# Redesigning a nanobody against a Desulfobacterales zinc ribbon domain-containing protein

Target, a zinc ribbon domain-containing protein from Desulfobacterales: MEINFECKKCGSIFSSDVGIIKINEQTFRPDFEKPIICPECGIRTIDEVFLTELGQSQMTEATMDI

Starting nanobody, numbered sequentially along the chain: EVQLVESGGGLVQPGGSLRLSCAASGGVGEREALGWFRQAPGKEREFVAAIQIKRDSTAYADSVKGRFTISADNSKNTAYLQMNSLKPEDTAVYYCAKWLYVNLDDWGQGTLVTVSS

A model of the two together, with the target as the first chain:
Amino acid sequence: MEINFECKKCGSIFSSDVGIIKINEQTFRPDFEKPIICPECGIRTIDEVFLTELGQSQMTEATMDI
Amino acid sequence: EVQLVESGGGLVQPGGSLRLSCAASGGVGEREALGWFRQAPGKEREFVAAIQIKRDSTAYADSVKGRFTISADNSKNTAYLQMNSLKPEDTAVYYCAKWLYVNLDDWGQGTLVTVSS
């Protein structure tokens, strides 16, 4: 699943294939199968990025049946 | 901008109880979580508990399960954290947060909880 992010470090808007998405039952935050990869900064954690408006919509679509 | 208004907290002896409140002035969406993180001196902020009011779902950190209970009043867009059997290790600043998926942009001011003899 491709999700659109903004990198907190460099501000790049990018899409990353995060693989299978699950909502963590202990935090209500997503767990991604694959790492988020900023084209400028490399691997990012979910605390090092923002979801863009597109990313928000992609997350909702990917998780609407959960 | 959403405003999270926190209340509660204070000083309590080990074994005691406290109740925190967090009101979301802008409301809480269907999939949004409202909950608490805490930060003890010299430690990173850690998850405590959360509720999805519209979905009747709750989550707890392992360290507080069985002692803390999160609940909500949907008509007031307010979550409550009942903290029982408090231990010195629970001493921290407790921050209310509201989030959807990744973005943790909405935080309360923080409420100090001190558990000490």

All structures and binding effects described here were computed, and none was measured.

## Step 1: N103Q and L104M

Two swaps in the binder's CDR3, N103Q and L104M, gave a predicted loss. N103 had rested against target F50 and L51 and hydrogen-bonded to the L51 backbone, while L104 lay against target R29. The variant could not be placed reliably. Glutamine's extra carbon may have pushed the amide past its backbone partner, but the methionine could also have been responsible.

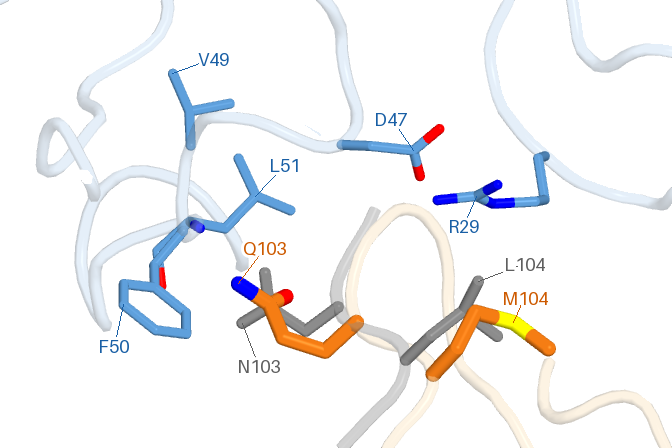
N103Q and L104M near target R29, F50 and L51, with old side chains gray, new ones orange and target residues blue. In every panel, a dashed line is a polar contact in that particular model; only those that persist from model to model count as bonds in the text.

## Step 2: A59S

A59S, in CDR2, was predicted to improve binding. Serine kept the alanine's contacts with target Q26 and F28 and added a hydrogen bond to the Q26 backbone. The backbone of binder Y60 also bonded to Q26, and binder V102 reached target V49, although binder R31 no longer nestled against target M64. A small hydroxyl probably suited this loop because it could bond without needing much room. The variant became the current lead.

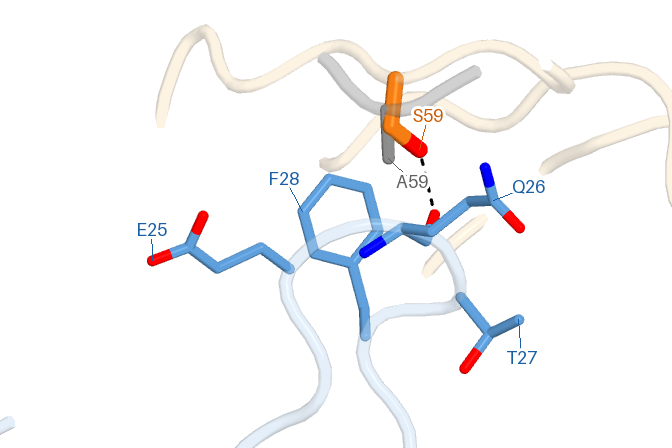
A59S beside target Q26, T27 and F28.

## Step 3: N103V and L104E

With N103V and L104E in CDR3, predicted affinity fell sharply. Valine has no side-chain amide, and it lost the asparagine's hold on target F50 and L51, merely grazing target K8. The glutamate left target R29 rather than pairing with its charge, and only brushed F50, L51 and Q56. Binder R31 also lost its bonds to the target backbone at T63 and M64, so the disturbance reached beyond CDR3.

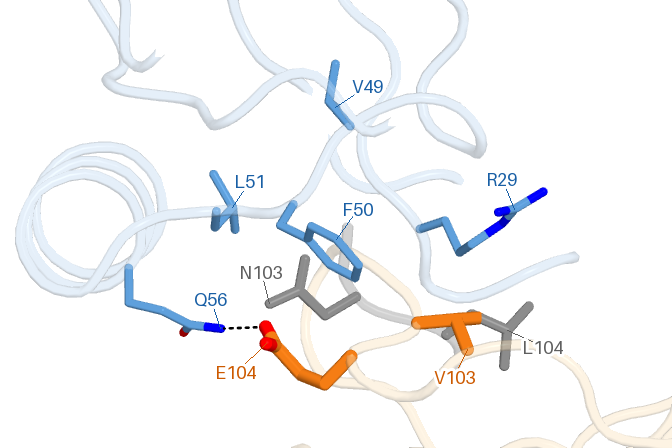
N103V and L104E with target R29, F50, L51 and Q56.

## Step 4: W99H

The CDR3 swap W99H produced a large predicted loss. The tryptophan had hydrogen-bonded to the backbone of target T27 and lain against target R29, whereas the histidine variant had no dependable binding geometry. Histidine can donate a hydrogen bond too, but its smaller ring probably could not both reach T27 and cover the arginine.

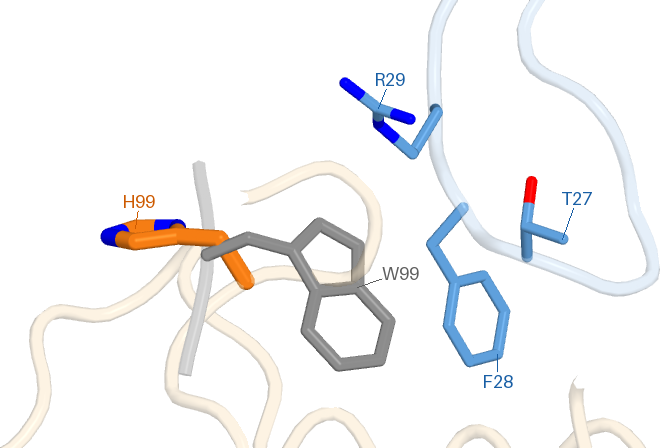
W99H near target T27, F28 and R29, with the variant laid onto the earlier design's pose.

## Step 5: V102Y and N103V

Combining V102Y and N103V in CDR3 was expected to reduce affinity greatly. V102 had sat among target P30, F32, I46, V49 and L51, with its backbone bonded to target R29. No convincing complex emerged for the variant. Tyrosine may have been too large for that hydrophobic pocket, though the N103 bond to the target's L51 backbone was removed at the same time.

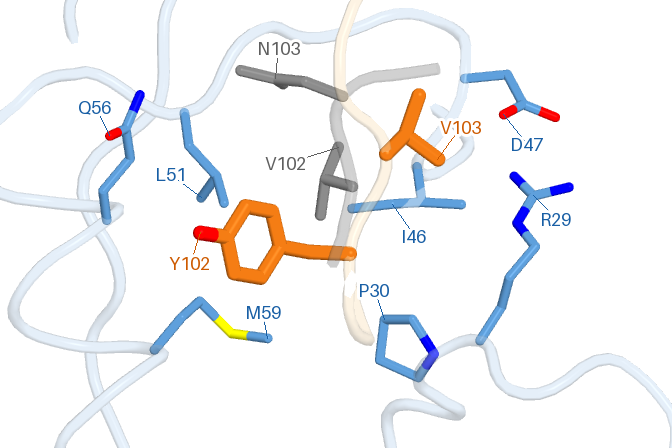
V102Y and N103V among target R29, P30, I46 and L51.

## Step 6: R31G and S57K

Predicted affinity fell with R31G in CDR1 and S57K in CDR2. R31 had hydrogen-bonded to target T63 and to the backbone at T63 and M64, and glycine made no lasting contact in its place. Lysine touched target F28 as serine had, while binder Y101 lost its close fit against target T60. The missing arginine bonds were the likelier cause, although the pair did not separate the two effects.

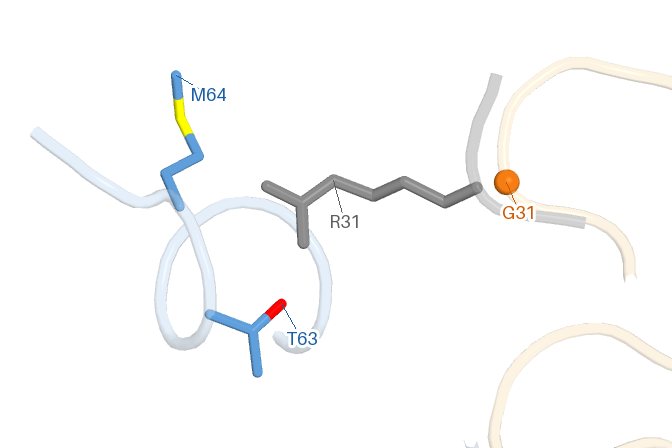
R31G beside target T63 and M64.

## Step 7: T58V, S59R and Y101R

T58V and S59R in CDR2, together with Y101R in CDR3, were predicted to impair binding severely. T58 had only skimmed target F28, but S59 had bonded to the target's Q26 backbone. Y101 had spread over target L51, Q56, M59 and T60 and hydrogen-bonded to T60. The variant's placement was uncertain. Long, charged arginines plausibly fitted neither the serine's niche nor the tyrosine's partly hydrophobic surface.

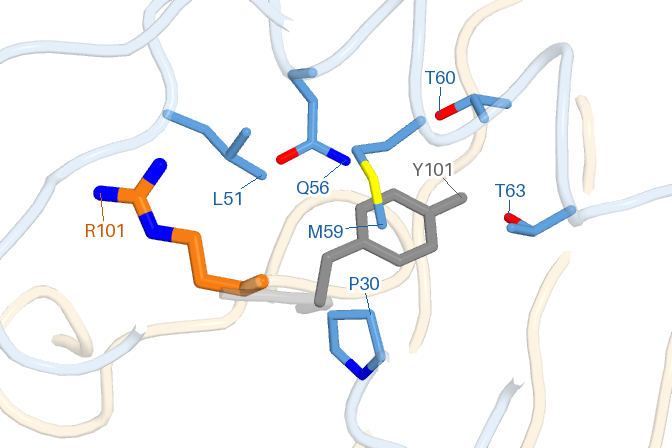
Y101R facing target L51, Q56, M59 and T60.

## Step 8: R31T

On its own, the CDR1 swap R31T brought a large predicted loss. No trustworthy arrangement of the complex was found, and threonine was probably too short to replace the arginine's bonds to target T63 and M64. That fitted step 6, although the contacts did not explain why the glycine variant had suffered less.

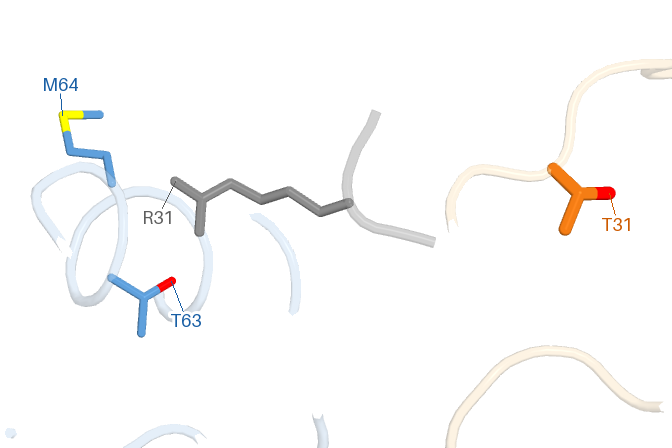
R31T near target T63 and M64, with the variant laid onto the earlier design's pose.

## Step 9: I51L and S57R

A predicted gain followed I51L and S57R, both in CDR2. Leucine stayed at the fringe of target F28, like the isoleucine before it, and arginine took over the serine's contact with that ring. Arginine can lie favorably along an aromatic face, but the contact partners were unchanged and did not reveal which swap helped. Both joined A59S in the current lead.

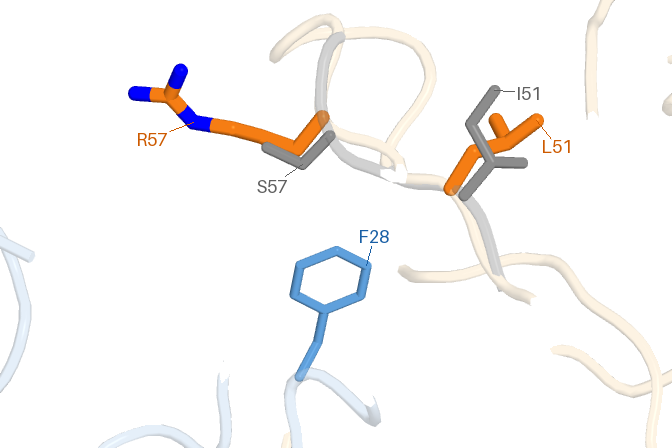
S57R and I51L around target F28.

## Step 10: A50M

A50M, in CDR2, was expected to reduce affinity. The alanine had fitted against target F28, yet the larger methionine only grazed F28 and Q26. Binder A33 and S59 also lost contact with F28, and binder R31 lost its bond to the target's M64 backbone. With these neighbors, the added bulk seemed to disturb the fit around the ring.

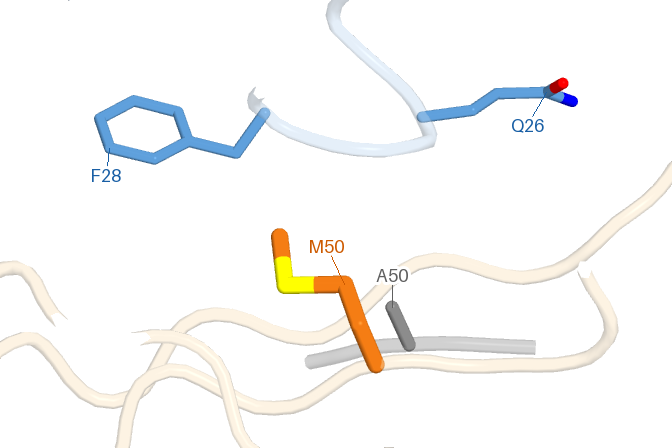
A50M next to target Q26 and F28.

## Step 11: R57K, Y101V and L104Y

Predicted affinity dropped steeply when R57K in CDR2 was combined with Y101V and L104Y in CDR3. The original residues had touched target F28 (from position 57), L51, M59 and T60 (from 101), and R29 (from 104). The variant did not settle into a credible complex. Valine lacks tyrosine's broad ring and its hydroxyl, making position 101 a reasonable suspect, though it was not tested alone.

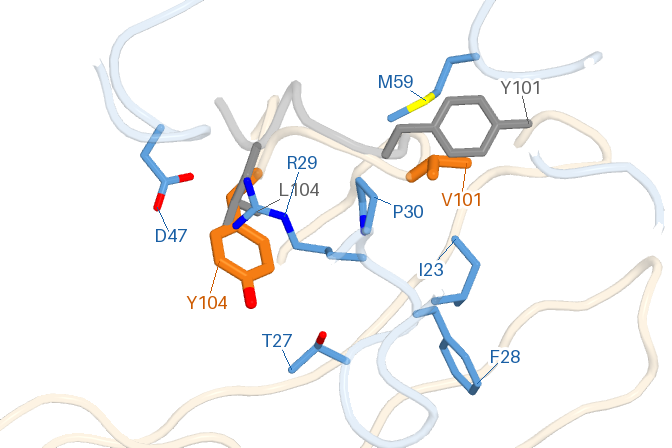
Y101V and L104Y with target F28, R29, P30 and M59.

## Step 12: R55E

The CDR2 charge reversal R55E left predicted affinity about the same. The arginine had hydrogen-bonded to the backbone of target I66, and the glutamate found no steady partner. Binder R31 meanwhile gained a bond to target T63. The bond to the very end of the target chain was apparently dispensable or compensated for. The current lead kept R55.

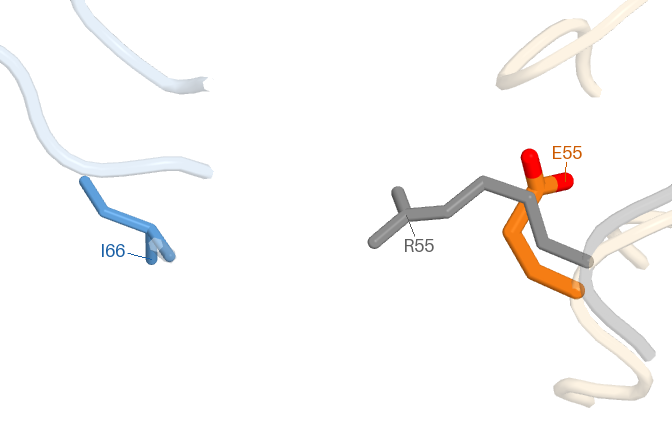
R55E near target I66.

## Step 13: Q52W and W99H

Q52W in CDR2 and W99H in CDR3 together gave a large predicted loss. The new tryptophan kept the glutamine's contact with target F28 and reached target M64, but the binder shifted. H99 lay against target Q56, away from T27 and R29, and binder R31 lost its bonds to the target backbone. Fresh contacts from framework F37 and F47 did not compensate. Given step 4, the histidine could have been enough to cause the loss.

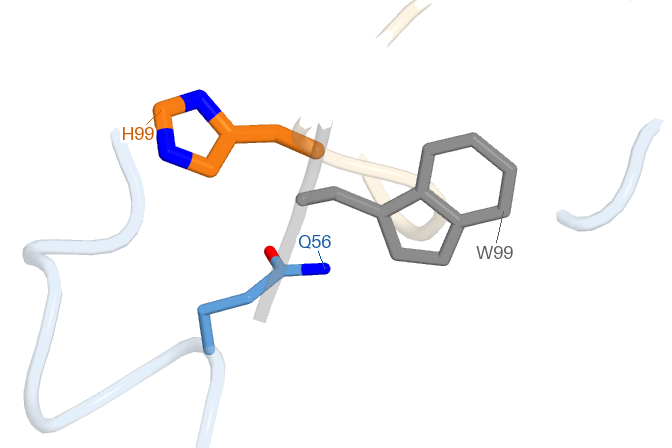
W99H beside target Q56, with the old binder laid onto the new pose.

## Step 14: L51I, K54L and S59A

Three CDR2 swaps, L51I, K54L and S59A, were predicted to impair binding. Position 51 still only skimmed target F28, and neither residue at 54 engaged the target. Reverting to alanine at 59 removed the bond to the target's Q26 backbone, and binder Y60 lost its Q26 bond too, mirroring step 2. Binder V102 also slipped from target F32 and V49. A new salt bridge between binder R57 and target E25 did not make up the difference.

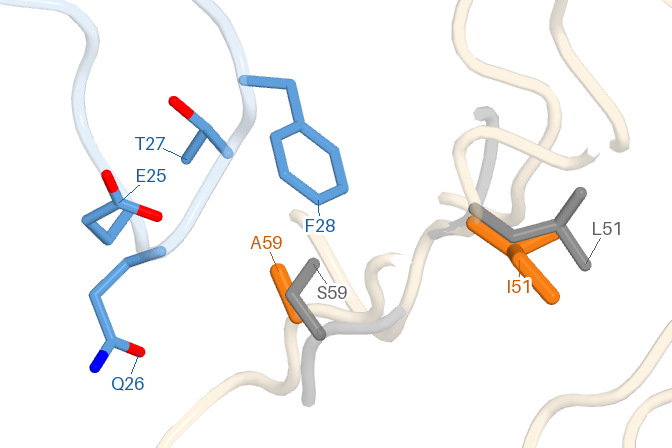
S59A and L51I with target E25, Q26 and F28.

## Step 15: Y101D and L104Y

The CDR3 pair Y101D and L104Y was expected to reduce affinity. Aspartate kept the backbone bond to target R29 and the contact with target M59, and it bonded to target Q56, but it gave up L51 and T60. Y104 lay against R29 and added a hydrogen bond to it. Binder R31 lost its bonds to the target backbone, while gaining one to the T63 side chain. The new polar contacts apparently could not replace the coverage of the Y101 ring.

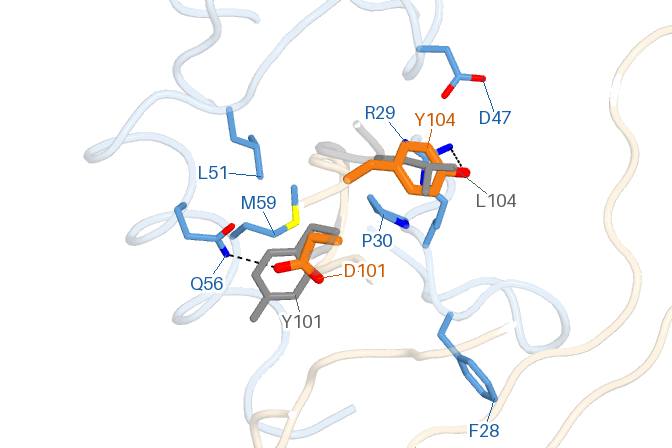
Y101D and L104Y with target R29, L51, Q56 and M59.

## Step 16: R31Y and V102Y

R31Y in CDR1 and V102Y in CDR3 led to a large predicted loss. They replaced the arginine bonded to the target's T63 and M64 backbone and the valine seated among target P30, F32, I46, V49 and L51. The variant had no well-defined position on the target. Losing the arginine or crowding the pocket could each have accounted for this.

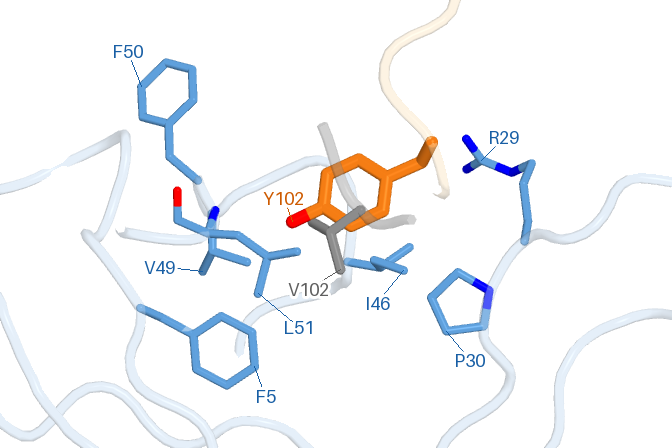
V102Y amid target P30, I46, V49 and L51.

## Step 17: A50L and Q52R

With A50L and Q52R in CDR2, predicted affinity was essentially unchanged. Leucine touched target T27 instead of F28, while arginine kept the glutamine's F28 contact and formed a salt bridge with target D65. Binder R31 and R55 bonded to the D65 backbone, but R31 released T63 and M64, and binder R57 left F28. The gains and losses seemed to cancel, and the swaps were not kept.

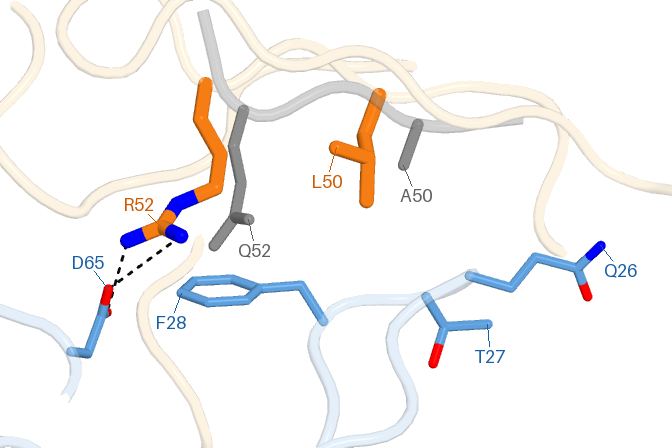
A50L and Q52R with target T27, F28 and D65.

## Step 18: A50M, Q52M and R55E

Predicted affinity rose with A50M, Q52M and R55E in CDR2. M50 again only brushed target Q26 and F28, and binder A33 and S59 again lost F28. This time M52 lay against the ring in place of glutamine, and binder R31 reached it too while gaining a bond to target T63. E55 had no steady contact, but binder R57 took over the bond to the target's I66 backbone.

Separately, A50M had been a predicted loss and R55E neutral. This pointed to Q52M, whose flexible, nonpolar side chain should suit a phenylalanine, or to cooperation among the swaps. All three entered the current lead.

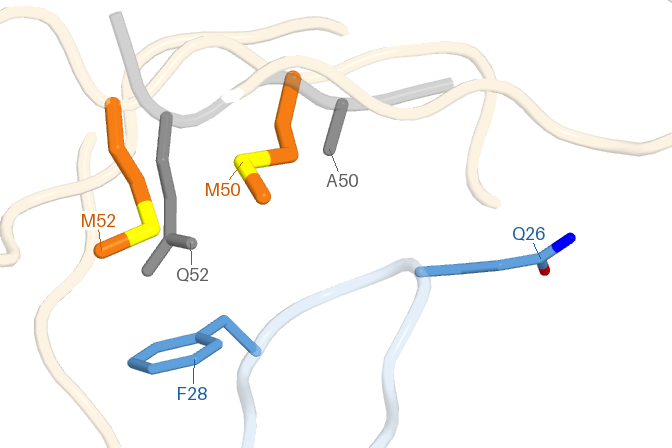
A50M and Q52M around target Q26 and F28.

## Step 19: E32D

Shortening a CDR1 side chain with E32D gave a predicted loss. Neither glutamate nor aspartate held a steady contact with the target, so the contacts did not explain the result. An effect on the loop carrying binder R31 was possible but not shown.

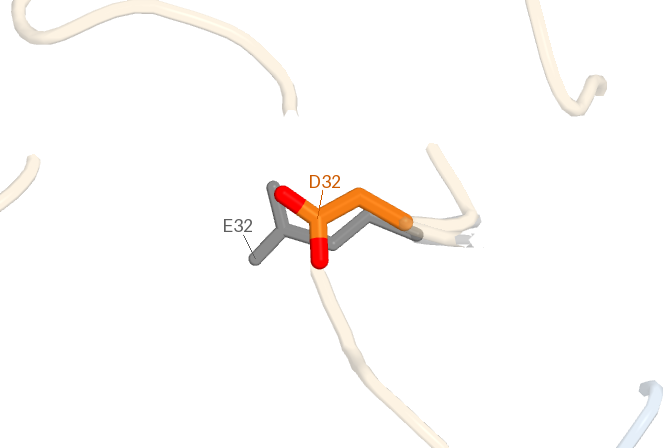
E32D, with no target residue close enough to be drawn.

## The final design and what the target favors

The best design was that of step 18, carrying A50M, I51L, Q52M, R55E, S57R and A59S. It showed a large predicted gain over the start, with moderate confidence in the modelled interface.

Final sequence: EVQLVESGGGLVQPGGSLRLSCAASGGVGEREALGWFRQAPGKEREFVAMLMIKEDRTSYADSVKGRFTISADNSKNTAYLQMNSLKPEDTAVYYCAKWLYVNLDDWGQGTLVTVSS

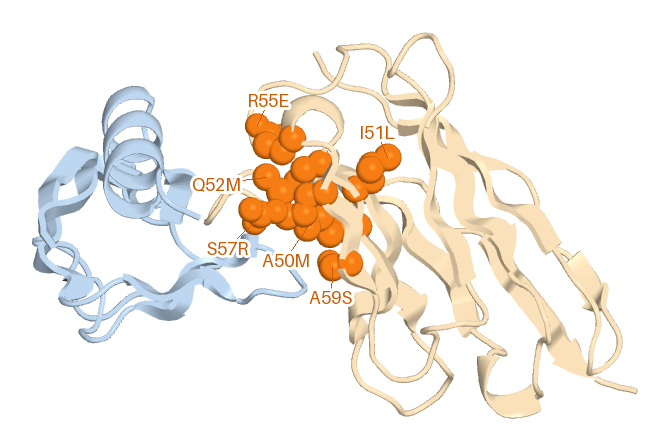
The whole final complex, with the target pale blue, the binder pale orange and side chains that differ from the start as orange spheres.

The predictions favored leaving the binder's CDR3 core intact. That meant a large aromatic donor at 99 for target T27 and R29, and tyrosine at 101 across target L51, M59 and T60. It also meant a compact hydrophobe at 102 for the pocket of target P30, F32, I46, V49 and L51, and a short amide at 103 for the L51 backbone. Apart from W99, these positions were changed only in combinations, so their individual needs were inferred. In CDR1, the predictions favored a long donor, R31, reaching target T63.

The predicted gains all came from CDR2, around target Q26 and F28. A small hydroxyl at binder position 59 had the clearest support. Methionine at 52 and arginine at 57 flanked F28, but each was favored only as part of a set, while position 55 tolerated a charge reversal.

The predictions argued against shrinking binder W99 or Y101, enlarging V102, replacing R31 or N103, shortening E32, and placing methionine at 50 on its own. New salt bridges did not improve predicted binding when established contacts were lost alongside them.